# Editing a minibinder against a Pradovirus peptidase

The binder covers a patch of strands and loops on a Pradovirus peptidase, where prolines and other nonpolar side chains lie among exposed backbone groups and positively charged residues.

The target sequence, which may be one domain of the protein: MTTICWDGKHLWADSQATQGDHKHTVRKIMPVSTPTGPVLLGVTGDFTVLRPVLAALKAGEGYEEHVGKSATVLVVKDGVLTVTTGKQQWVEEAPYFDGSGKALALGAYHASKSVAKAMAAAIAHDVYSSGPIIKLKAPVRKA

The starting minibinder, 63 residues long: PDYPLLAQLSPEDRAIFDRGLAEDEDFAVFARRYRDDEESMRDLFRNYAMEMVGPGYRPSFDQ

The two are predicted to dock like this:
């Protein structure tokens, strides 16, 4: 389960994976080098999509066919967020929240206008989201 | 081509950074892109070091 956010400059995520009645720390957002430039990748839901999506991105190939309804994949390239689920893709504007903690994060964001506080609120109150909070700035296009 | 962040790292952190440059293509690409943006370099290194060492790892600049 996940709390993930695109704020227009950074991709943010919690670090919790749940397996039965145990939780583990995992990386949900990561930098990826692709043939057309660097992107940020985020994954929520079914994490088994990570390997084929990552391979496709690094090869400069389409990845939407690997992303069924049980997963949502976020790709930030050149400041634009593309969201993929159910083999369909679309662009979302910032701020964008997703995952099990999204309602908690969005509510706290609306009240505070702070993504840091939104992520903290989600981690504090969503049993399926926990720290550390990971933050990565979107790479800028070279001039 | 020095990285400004390297001057501020402890010997242990420096070894992790150098390993990232040598062995992790994604880290190396992003480190080169963020070279002159200290906040982005710190965020990048935090995430890399946490993955390589463990979720409790704190870089020297955060202590």
């Amino acid at each position: 389960m996940t709390t993930i956010c695109w704020d227009g400059k950074h991709l943010w995520a919690d670090s919790q994976a749940t397996q039965g009645d145990h939780k583990h720390t995992v990386r949900k957002i990561m930098p990826v080098s692709t043939p057309t430039g660097p992107v940020l990748l985020g994954v929520t839901g079914d994490f088994t999509v990570l390997r084929p999506v990552l391979a496709a991105l690094k090869a400069g190939e389409g990845y939407e066919e690997h992303v069924g309804k049980s997963a949502t994949v976020l790709v930030v390239k050149d400041g634009v967020l593309t969201v993929t689920t159910g083999k369909q893709q679309w662009v979302e504007e910032a701020p964008y929240f997703d995952g099990s903690g999204k309602a908690l994060a969005l509510g706290a964001y609306h009240a505070s206008k702070s993504v840091a506080k939104a992520m903290a609120a989600a981690i504090a109150h969503d049993v399926y989201s926990s720290g550390p909070i990971i933050k990565l700035k979107a790479p800028v296009r070279k001039a | 081509p020095d990285y400004p962040l390297l001057a501020q790292l402890s010997p242990e952190d420096r070894a992790i950074f150098d390993r990232g440059l040598a062995e992790d293509e994604d880290f190396a690409v992003f480190a080169r892109r963020y070279r002159d943006d200290e906040e982005s370099m710190r965020d990048l290194f935090r995430n890399y070091a946490m993955e390589m060492v463990g979720p409790g790892y704190r870089p020297s600049f955060d202590q």

The binder's second helix lies against target Pro31 to Ser33, Pro38, Leu40 and the stretch around Pro139. Its third helix meets target Arg27, Pro132 and the strand from Ile134 to Lys137.

Nothing here is measured in a lab: all structures and outcomes are computed predictions. Each mutant is made from the best design so far, called the parent, and compared with it.

## L6M

All told, the L6M mutant is predicted to bind the target more strongly. Binder position 6 lies in a loop, where neither leucine nor methionine keeps steady contact with the target. Binder Glu25 newly touches target Ser33, but the contacts offer no direct explanation for the gain. This mutant becomes the parent.

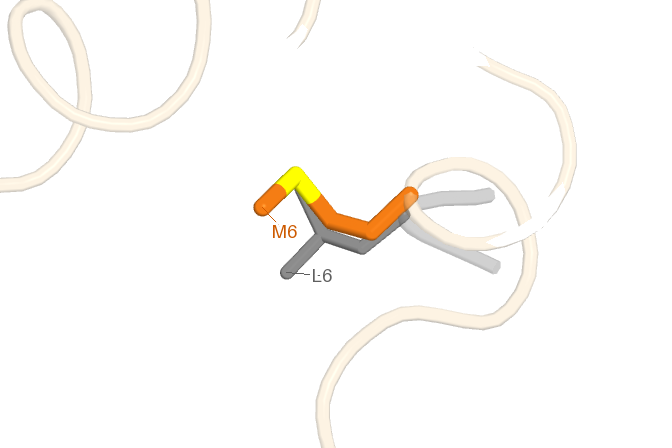
L6M, with the old side chain gray and the new one orange; target residues, blue in other close-ups, are too distant to appear. In every panel, a dashed line is a polar contact in that particular model; a bond that most other predictions lack is treated as absent in the text.

## D43R

Adding D43R to the binder is expected to make binding much weaker. In the parent, Asp43 of the third helix forms a salt bridge with target Lys135; with arginine, the binder cannot be placed reliably. Reversing the charge probably turns attraction into repulsion, and the edit is dropped.

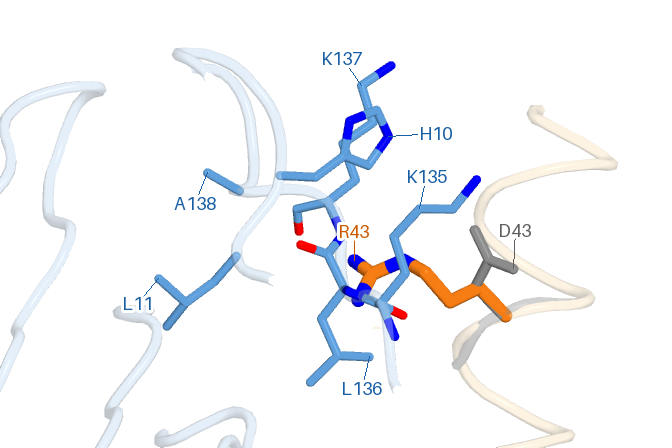
D43R overlaid on the parent's pose, near target Lys135, Leu136 and Lys137.

## F30L

The bottom line on F30L is far poorer predicted binding. Phe30, in the binder's second helix, rests against target Pro31, Pro38, Leu40 and Pro139, whereas the mutant has no convincing bound arrangement. Leucine is also nonpolar, but presumably too small to cover this patch. Phe30 stays.

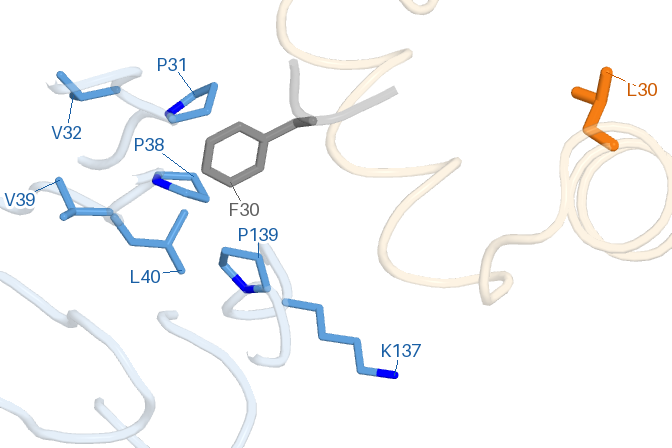
F30L overlaid on the parent's pose, among target Pro31, Pro38, Leu40 and Pro139.

## D26M

In the D26M mutant, the binder's modelled hold on the target is much weaker. Asp26, in the second helix, touches target Pro31 and Val32, hydrogen-bonds to the Ser33 backbone and pairs with Lys58. Methionine lacks the carboxylate behind those polar links, which may be why the binder's placement becomes uncertain. The parent is retained.

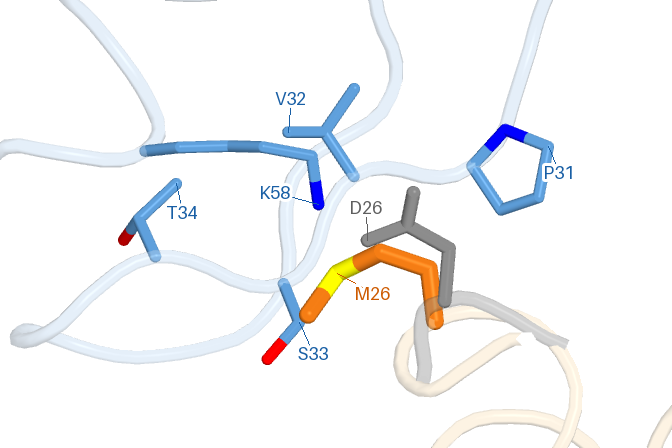
D26M overlaid on the parent's pose, beside target Ser33 and Lys58.

## N47H

Overall, the N47H mutant is computed to bind more strongly. Asn47, in the binder's third helix, touches target Ile134 and Leu136. Histidine gives up Ile134, keeps Leu136, reaches Arg27 and Met30, and hydrogen-bonds to the backbone of Ile29. Its ring seems to bridge these two stretches of the target better. Binder Phe30 also picks up target Val32, and N47H is carried forward.

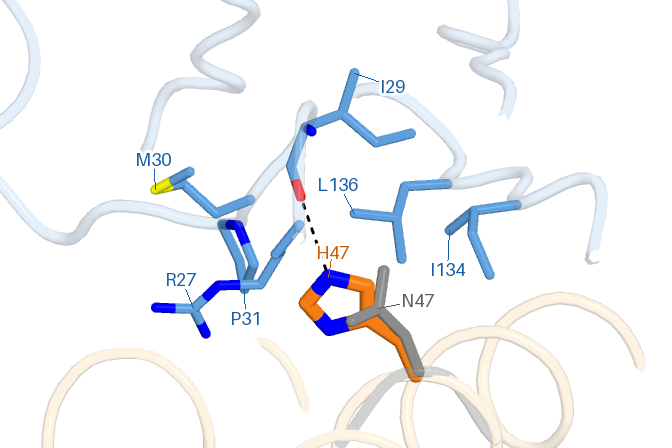
N47H with target Arg27, Ile29, Met30 and Leu136.

## D26S

Putting D26S into the binder is predicted to weaken binding sharply, and no dependable complex emerges. Serine can form hydrogen bonds, but it is shorter than aspartate and cannot make the salt bridge to target Lys58. Polarity alone appears insufficient at this second-helix position, so Asp26 remains.

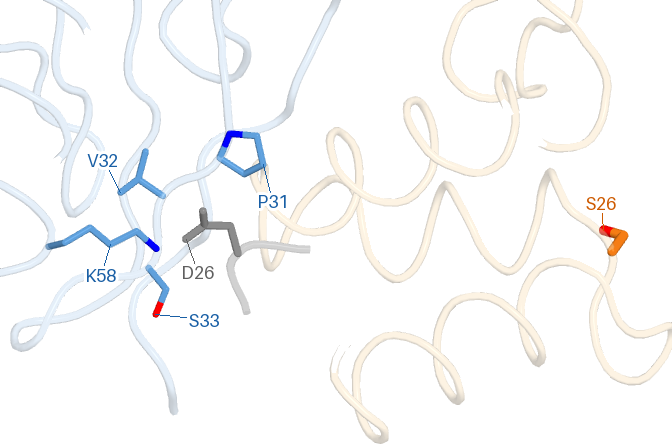
D26S overlaid on the parent's pose, near target Pro31, Val32, Ser33 and Lys58.

## D26E, R33A and L44A

For D26E, R33A and L44A together, the verdict is far poorer predicted binding, with the binder's position unresolved. Glutamate keeps the charge of Asp26 but holds it farther out. The alanines remove the side chains of second-helix Arg33, which contacts target Pro38, Lys142 and the Val140 backbone, and third-helix Leu44, which touches target Pro31. Any of these edits could be responsible, and none is kept.

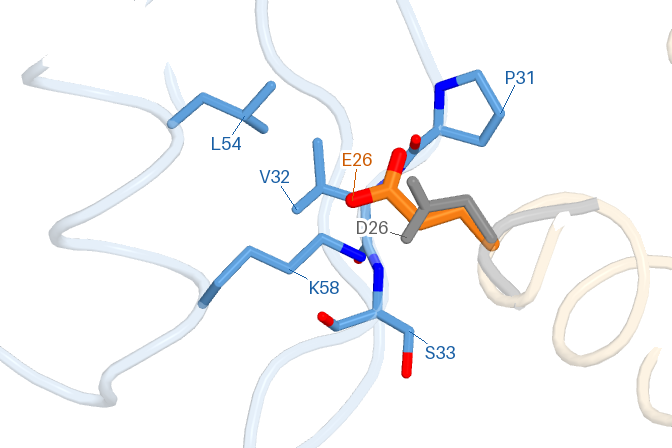
D26E overlaid on the parent's pose, beside target Ser33 and Lys58.

## E25Y, R33N and Y34L

With E25Y, R33N and Y34L, all in the second helix, the binder's predicted hold is much weaker. Tyr25 still touches target Ser33. Asn33 meets target Pro139 but loses arginine's contacts with Pro38, Val140 and Lys142. Leu34 stays against target Lys137 and Pro139, without tyrosine's hydrogen bond to the Lys137 backbone.

Elsewhere, binder Leu44 leaves target Pro31, and binder His47 leaves target Met30. The lost hydrogen bonds may matter, but blame cannot be assigned to one edit. The parent stands.

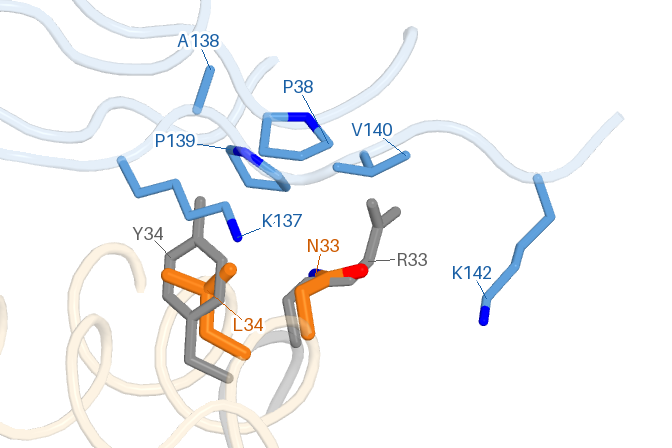
R33N and Y34L with target Lys137, Pro139, Val140 and Lys142.

## S40E

All told, the S40E mutant is predicted to bind far more weakly. Ser40, in the binder's third helix, sits against target Lys137. Glutamate might seem a natural partner for lysine, yet the mutant finds no reliable fit. There may be too little room for the longer side chain, and serine is retained.

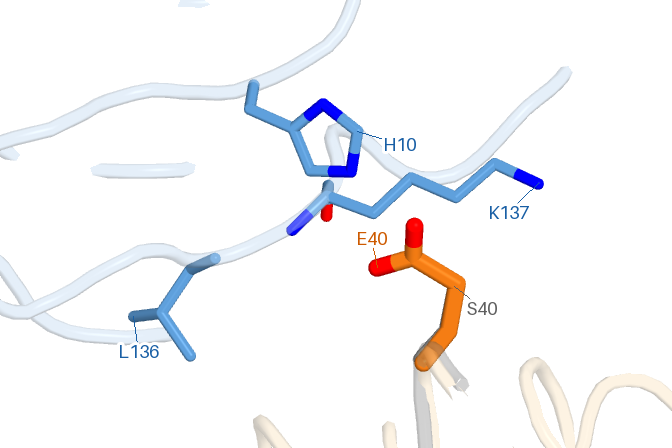
S40E overlaid on the parent's pose, near target His10, Leu136 and Lys137.

## Y34K, D43M and M50L

Adding Y34K, D43M and M50L is expected to loosen binding greatly, and it leaves the bound arrangement unclear. Y34K replaces the ring beside target Lys137 and Pro139 with a positive charge. In the third helix, D43M removes the salt-bridge partner of target Lys135, while M50L reshapes the side chain against target Ile134. Their effects cannot be separated, and all are discarded.

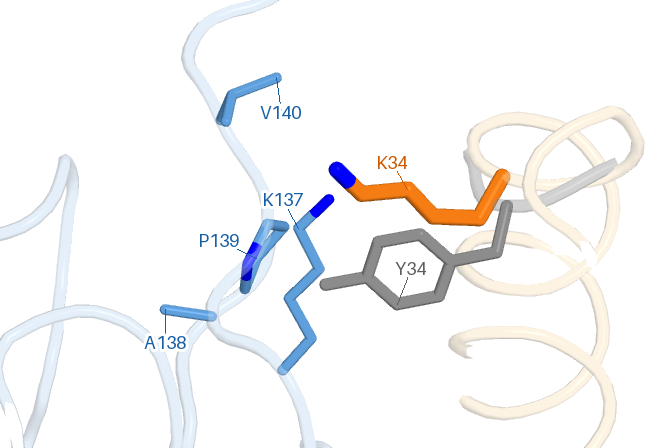
Y34K overlaid on the parent's pose, beside target Lys137 and Pro139.

## F30M, Y34M and H47Y

The bottom line on F30M, Y34M and H47Y is much poorer computed binding, without a trustworthy model of the complex. The second helix loses both aromatic rings that meet target Pro139, and the third loses the histidine bonded to the backbone of target Ile29. Removing Phe30 is a plausible cause given F30L, but this mutant isolates nothing. The parent is unchanged.

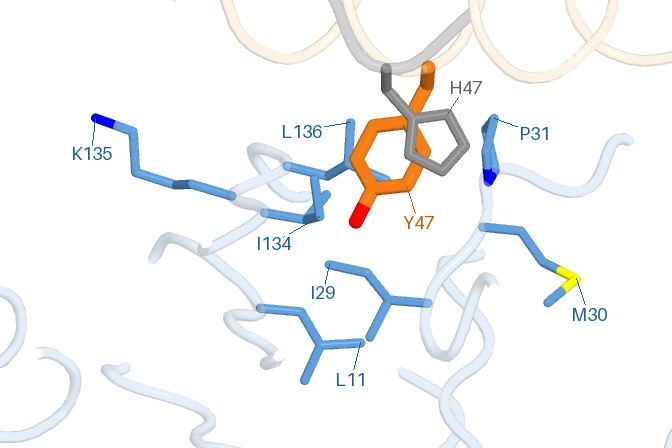
H47Y overlaid on the parent's pose, among target Ile29, Met30, Pro31 and Leu136.

## E25P

In the E25P mutant, the binder's predicted hold is about the same. Glu25 rests against target Ser33, which proline only grazes. Binder Val29 gains target Pro38, while binder Leu44 loses target Pro31. Proline often disrupts helices, but this spot in the second helix appears to tolerate it. With no clear gain, the edit is left behind.

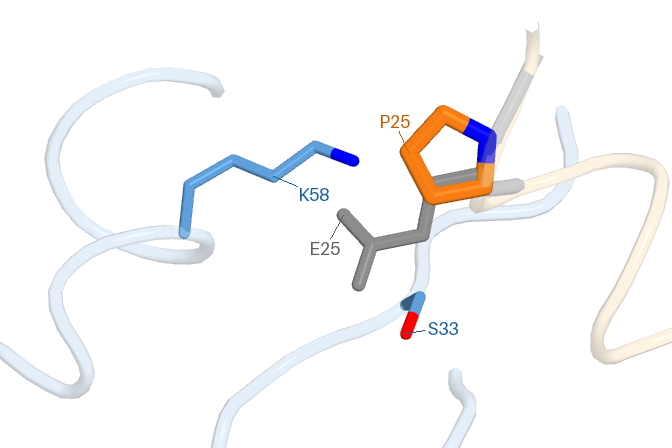
E25P with target Ser33 and Lys58.

## F30L alongside His47

On this parent, the F30L mutant is again predicted to bind far more weakly. Binder Phe30 here spans target Pro31, Val32, Pro38, Val39, Leu40 and Pro139, and with leucine the binder has no well-defined position. His47 evidently cannot compensate for the missing ring, so phenylalanine stays.

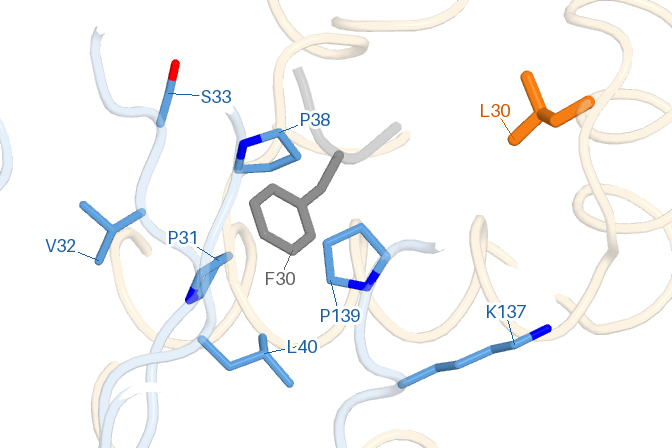
F30L overlaid on the parent's pose, among target Pro31, Val32, Pro38, Leu40 and Pro139.

## Q8E, R32E and H47Y

Adding Q8E, R32E and H47Y to the binder is expected to make binding tighter. Tyr47 keeps histidine's contacts with target Arg27, Met30 and Leu136, loses the hydrogen bond to Ile29, and reaches Pro31. Binder Leu44 leaves that proline, and binder Arg33 gains target Pro139.

Binder positions 8, in a loop, and 32, in the second helix, make no lasting target contact before or after. The larger ring may pack better, and extra negative charge may suit this lysine-bearing surface, but the credit belongs to the set. All three edits enter the parent.

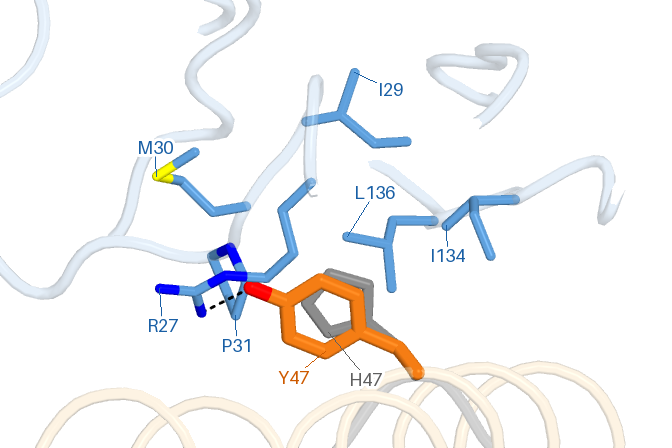
H47Y with target Arg27, Met30, Pro31 and Leu136.

## E39Y

For E39Y, the result is poorer predicted binding. Glu39, in the binder's third helix, forms a salt bridge with target Lys135, whereas tyrosine finds no steady partner. Losing that charge pair is the likely cost, and the edit is not kept.

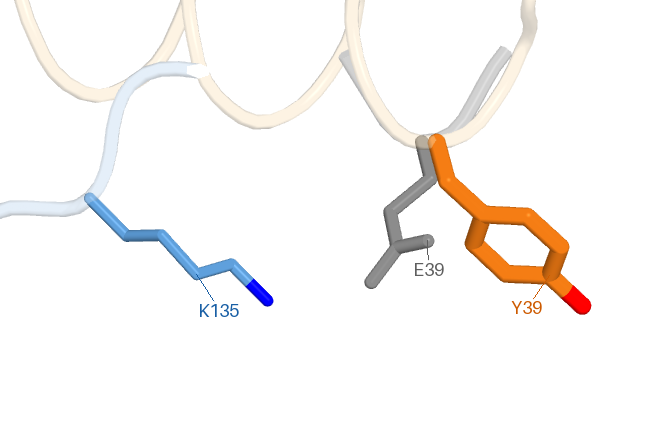
E39Y with target Lys135.

## R33N

In the R33N mutant, the binder's modelled hold on the target is stronger. Like arginine, Asn33 touches target Pro139 and Lys142 and hydrogen-bonds to the Val140 backbone, but it trades packing against Pro38 for packing against Val140. A shorter, neutral side chain may help by keeping the bond without putting positive charge near Lys142. R33N is carried forward, although it earlier belonged to a losing combination on a different parent.

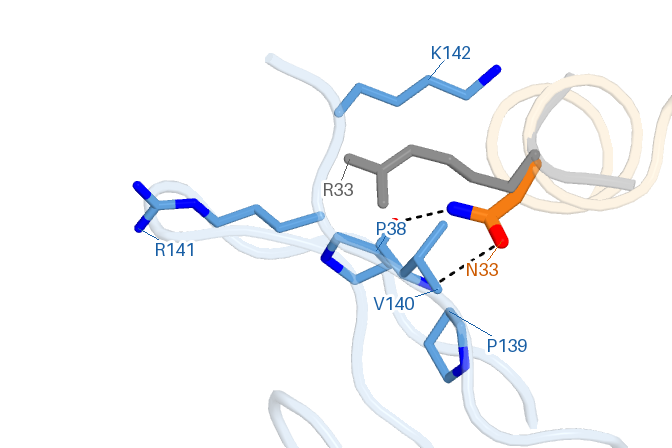
R33N with target Pro38, Pro139, Val140 and Lys142.

## F30L alongside Asn33 and Tyr47

All told, this F30L mutant is also computed to bind much more weakly. This time the altered contacts can be traced: leucine keeps target Pro31 and Pro139 but misses Val32, Pro38 and Leu40, supporting the idea that it underfills the patch. Binder Val29 shifts from target Ser33 to Pro38, binder Tyr47 gains target Ile134, and binder Glu51 loses its salt bridge to target Arg27. The parent keeps Phe30.

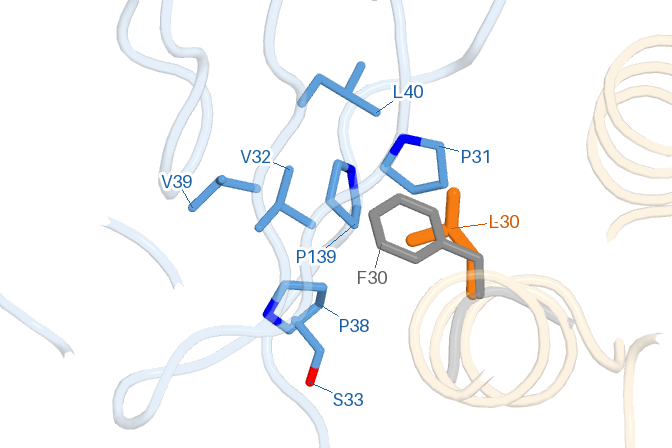
F30L with target Pro31, Val32, Pro38, Leu40 and Pro139.

## E51Y

Adding E51Y is predicted to make little difference to binding. Glu51, in the binder's third helix, both lies against target Arg27 and forms a salt bridge with it. Tyrosine keeps only the packing, so either the bridge contributes little or the ring makes up for it. The edit is not adopted.

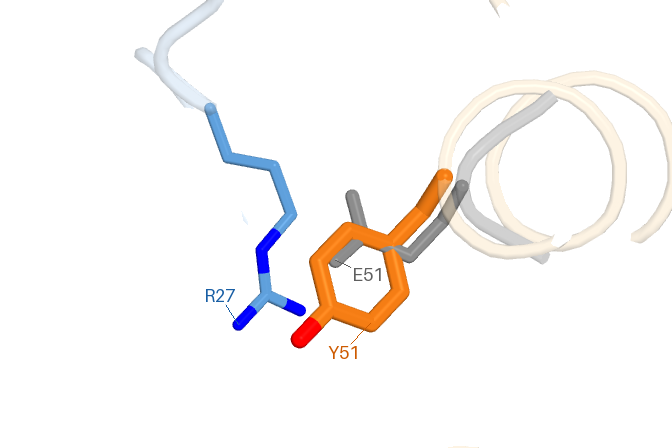
E51Y with target Arg27.

## The resulting design

The best design is the R33N mutant, which carries L6M, Q8E, R32E, R33N and N47Y relative to the start. It is predicted to bind far better than the starting design, with a confidently modelled interface.

Its sequence: PDYPLMAELSPEDRAIFDRGLAEDEDFAVFAENYRDDEESMRDLFRYYAMEMVGPGYRPSFDQ

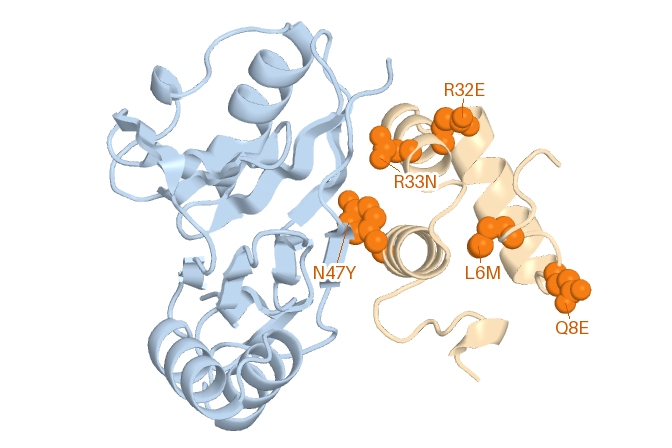
The whole final complex, with the target pale blue, the binder pale orange and side chains that differ from the start as orange spheres.

## What this target wants from a binder

On the binder's second helix, the predictions favor phenylalanine at position 30, covering the target's proline-rich patch, and aspartate at 26, linking target Lys58 and the Ser33 backbone. At 33, they prefer asparagine to arginine for bonding to the backbone of target Val140. Binder Tyr34, bonded to the backbone of target Lys137, also seems worth keeping, though it is only replaced in combinations.

On the third helix, they favor acidic residues at 39 and 43 facing target Lys135, and a small serine at 40 against target Lys137. Position 47 appears to suit a ring spanning target Arg27, Met30 and Leu136: histidine helps alone, and tyrosine is part of a further gain made with two other edits. Binder positions 25 and 51 look more permissive.

The predictions argue against shrinking the binder's Phe30 to leucine, removing the negative charge at 26 or 39, reversing it at 43, or placing glutamate at 40. An acid seems to help only where it fits, so a nearby target lysine is not reason enough to add one.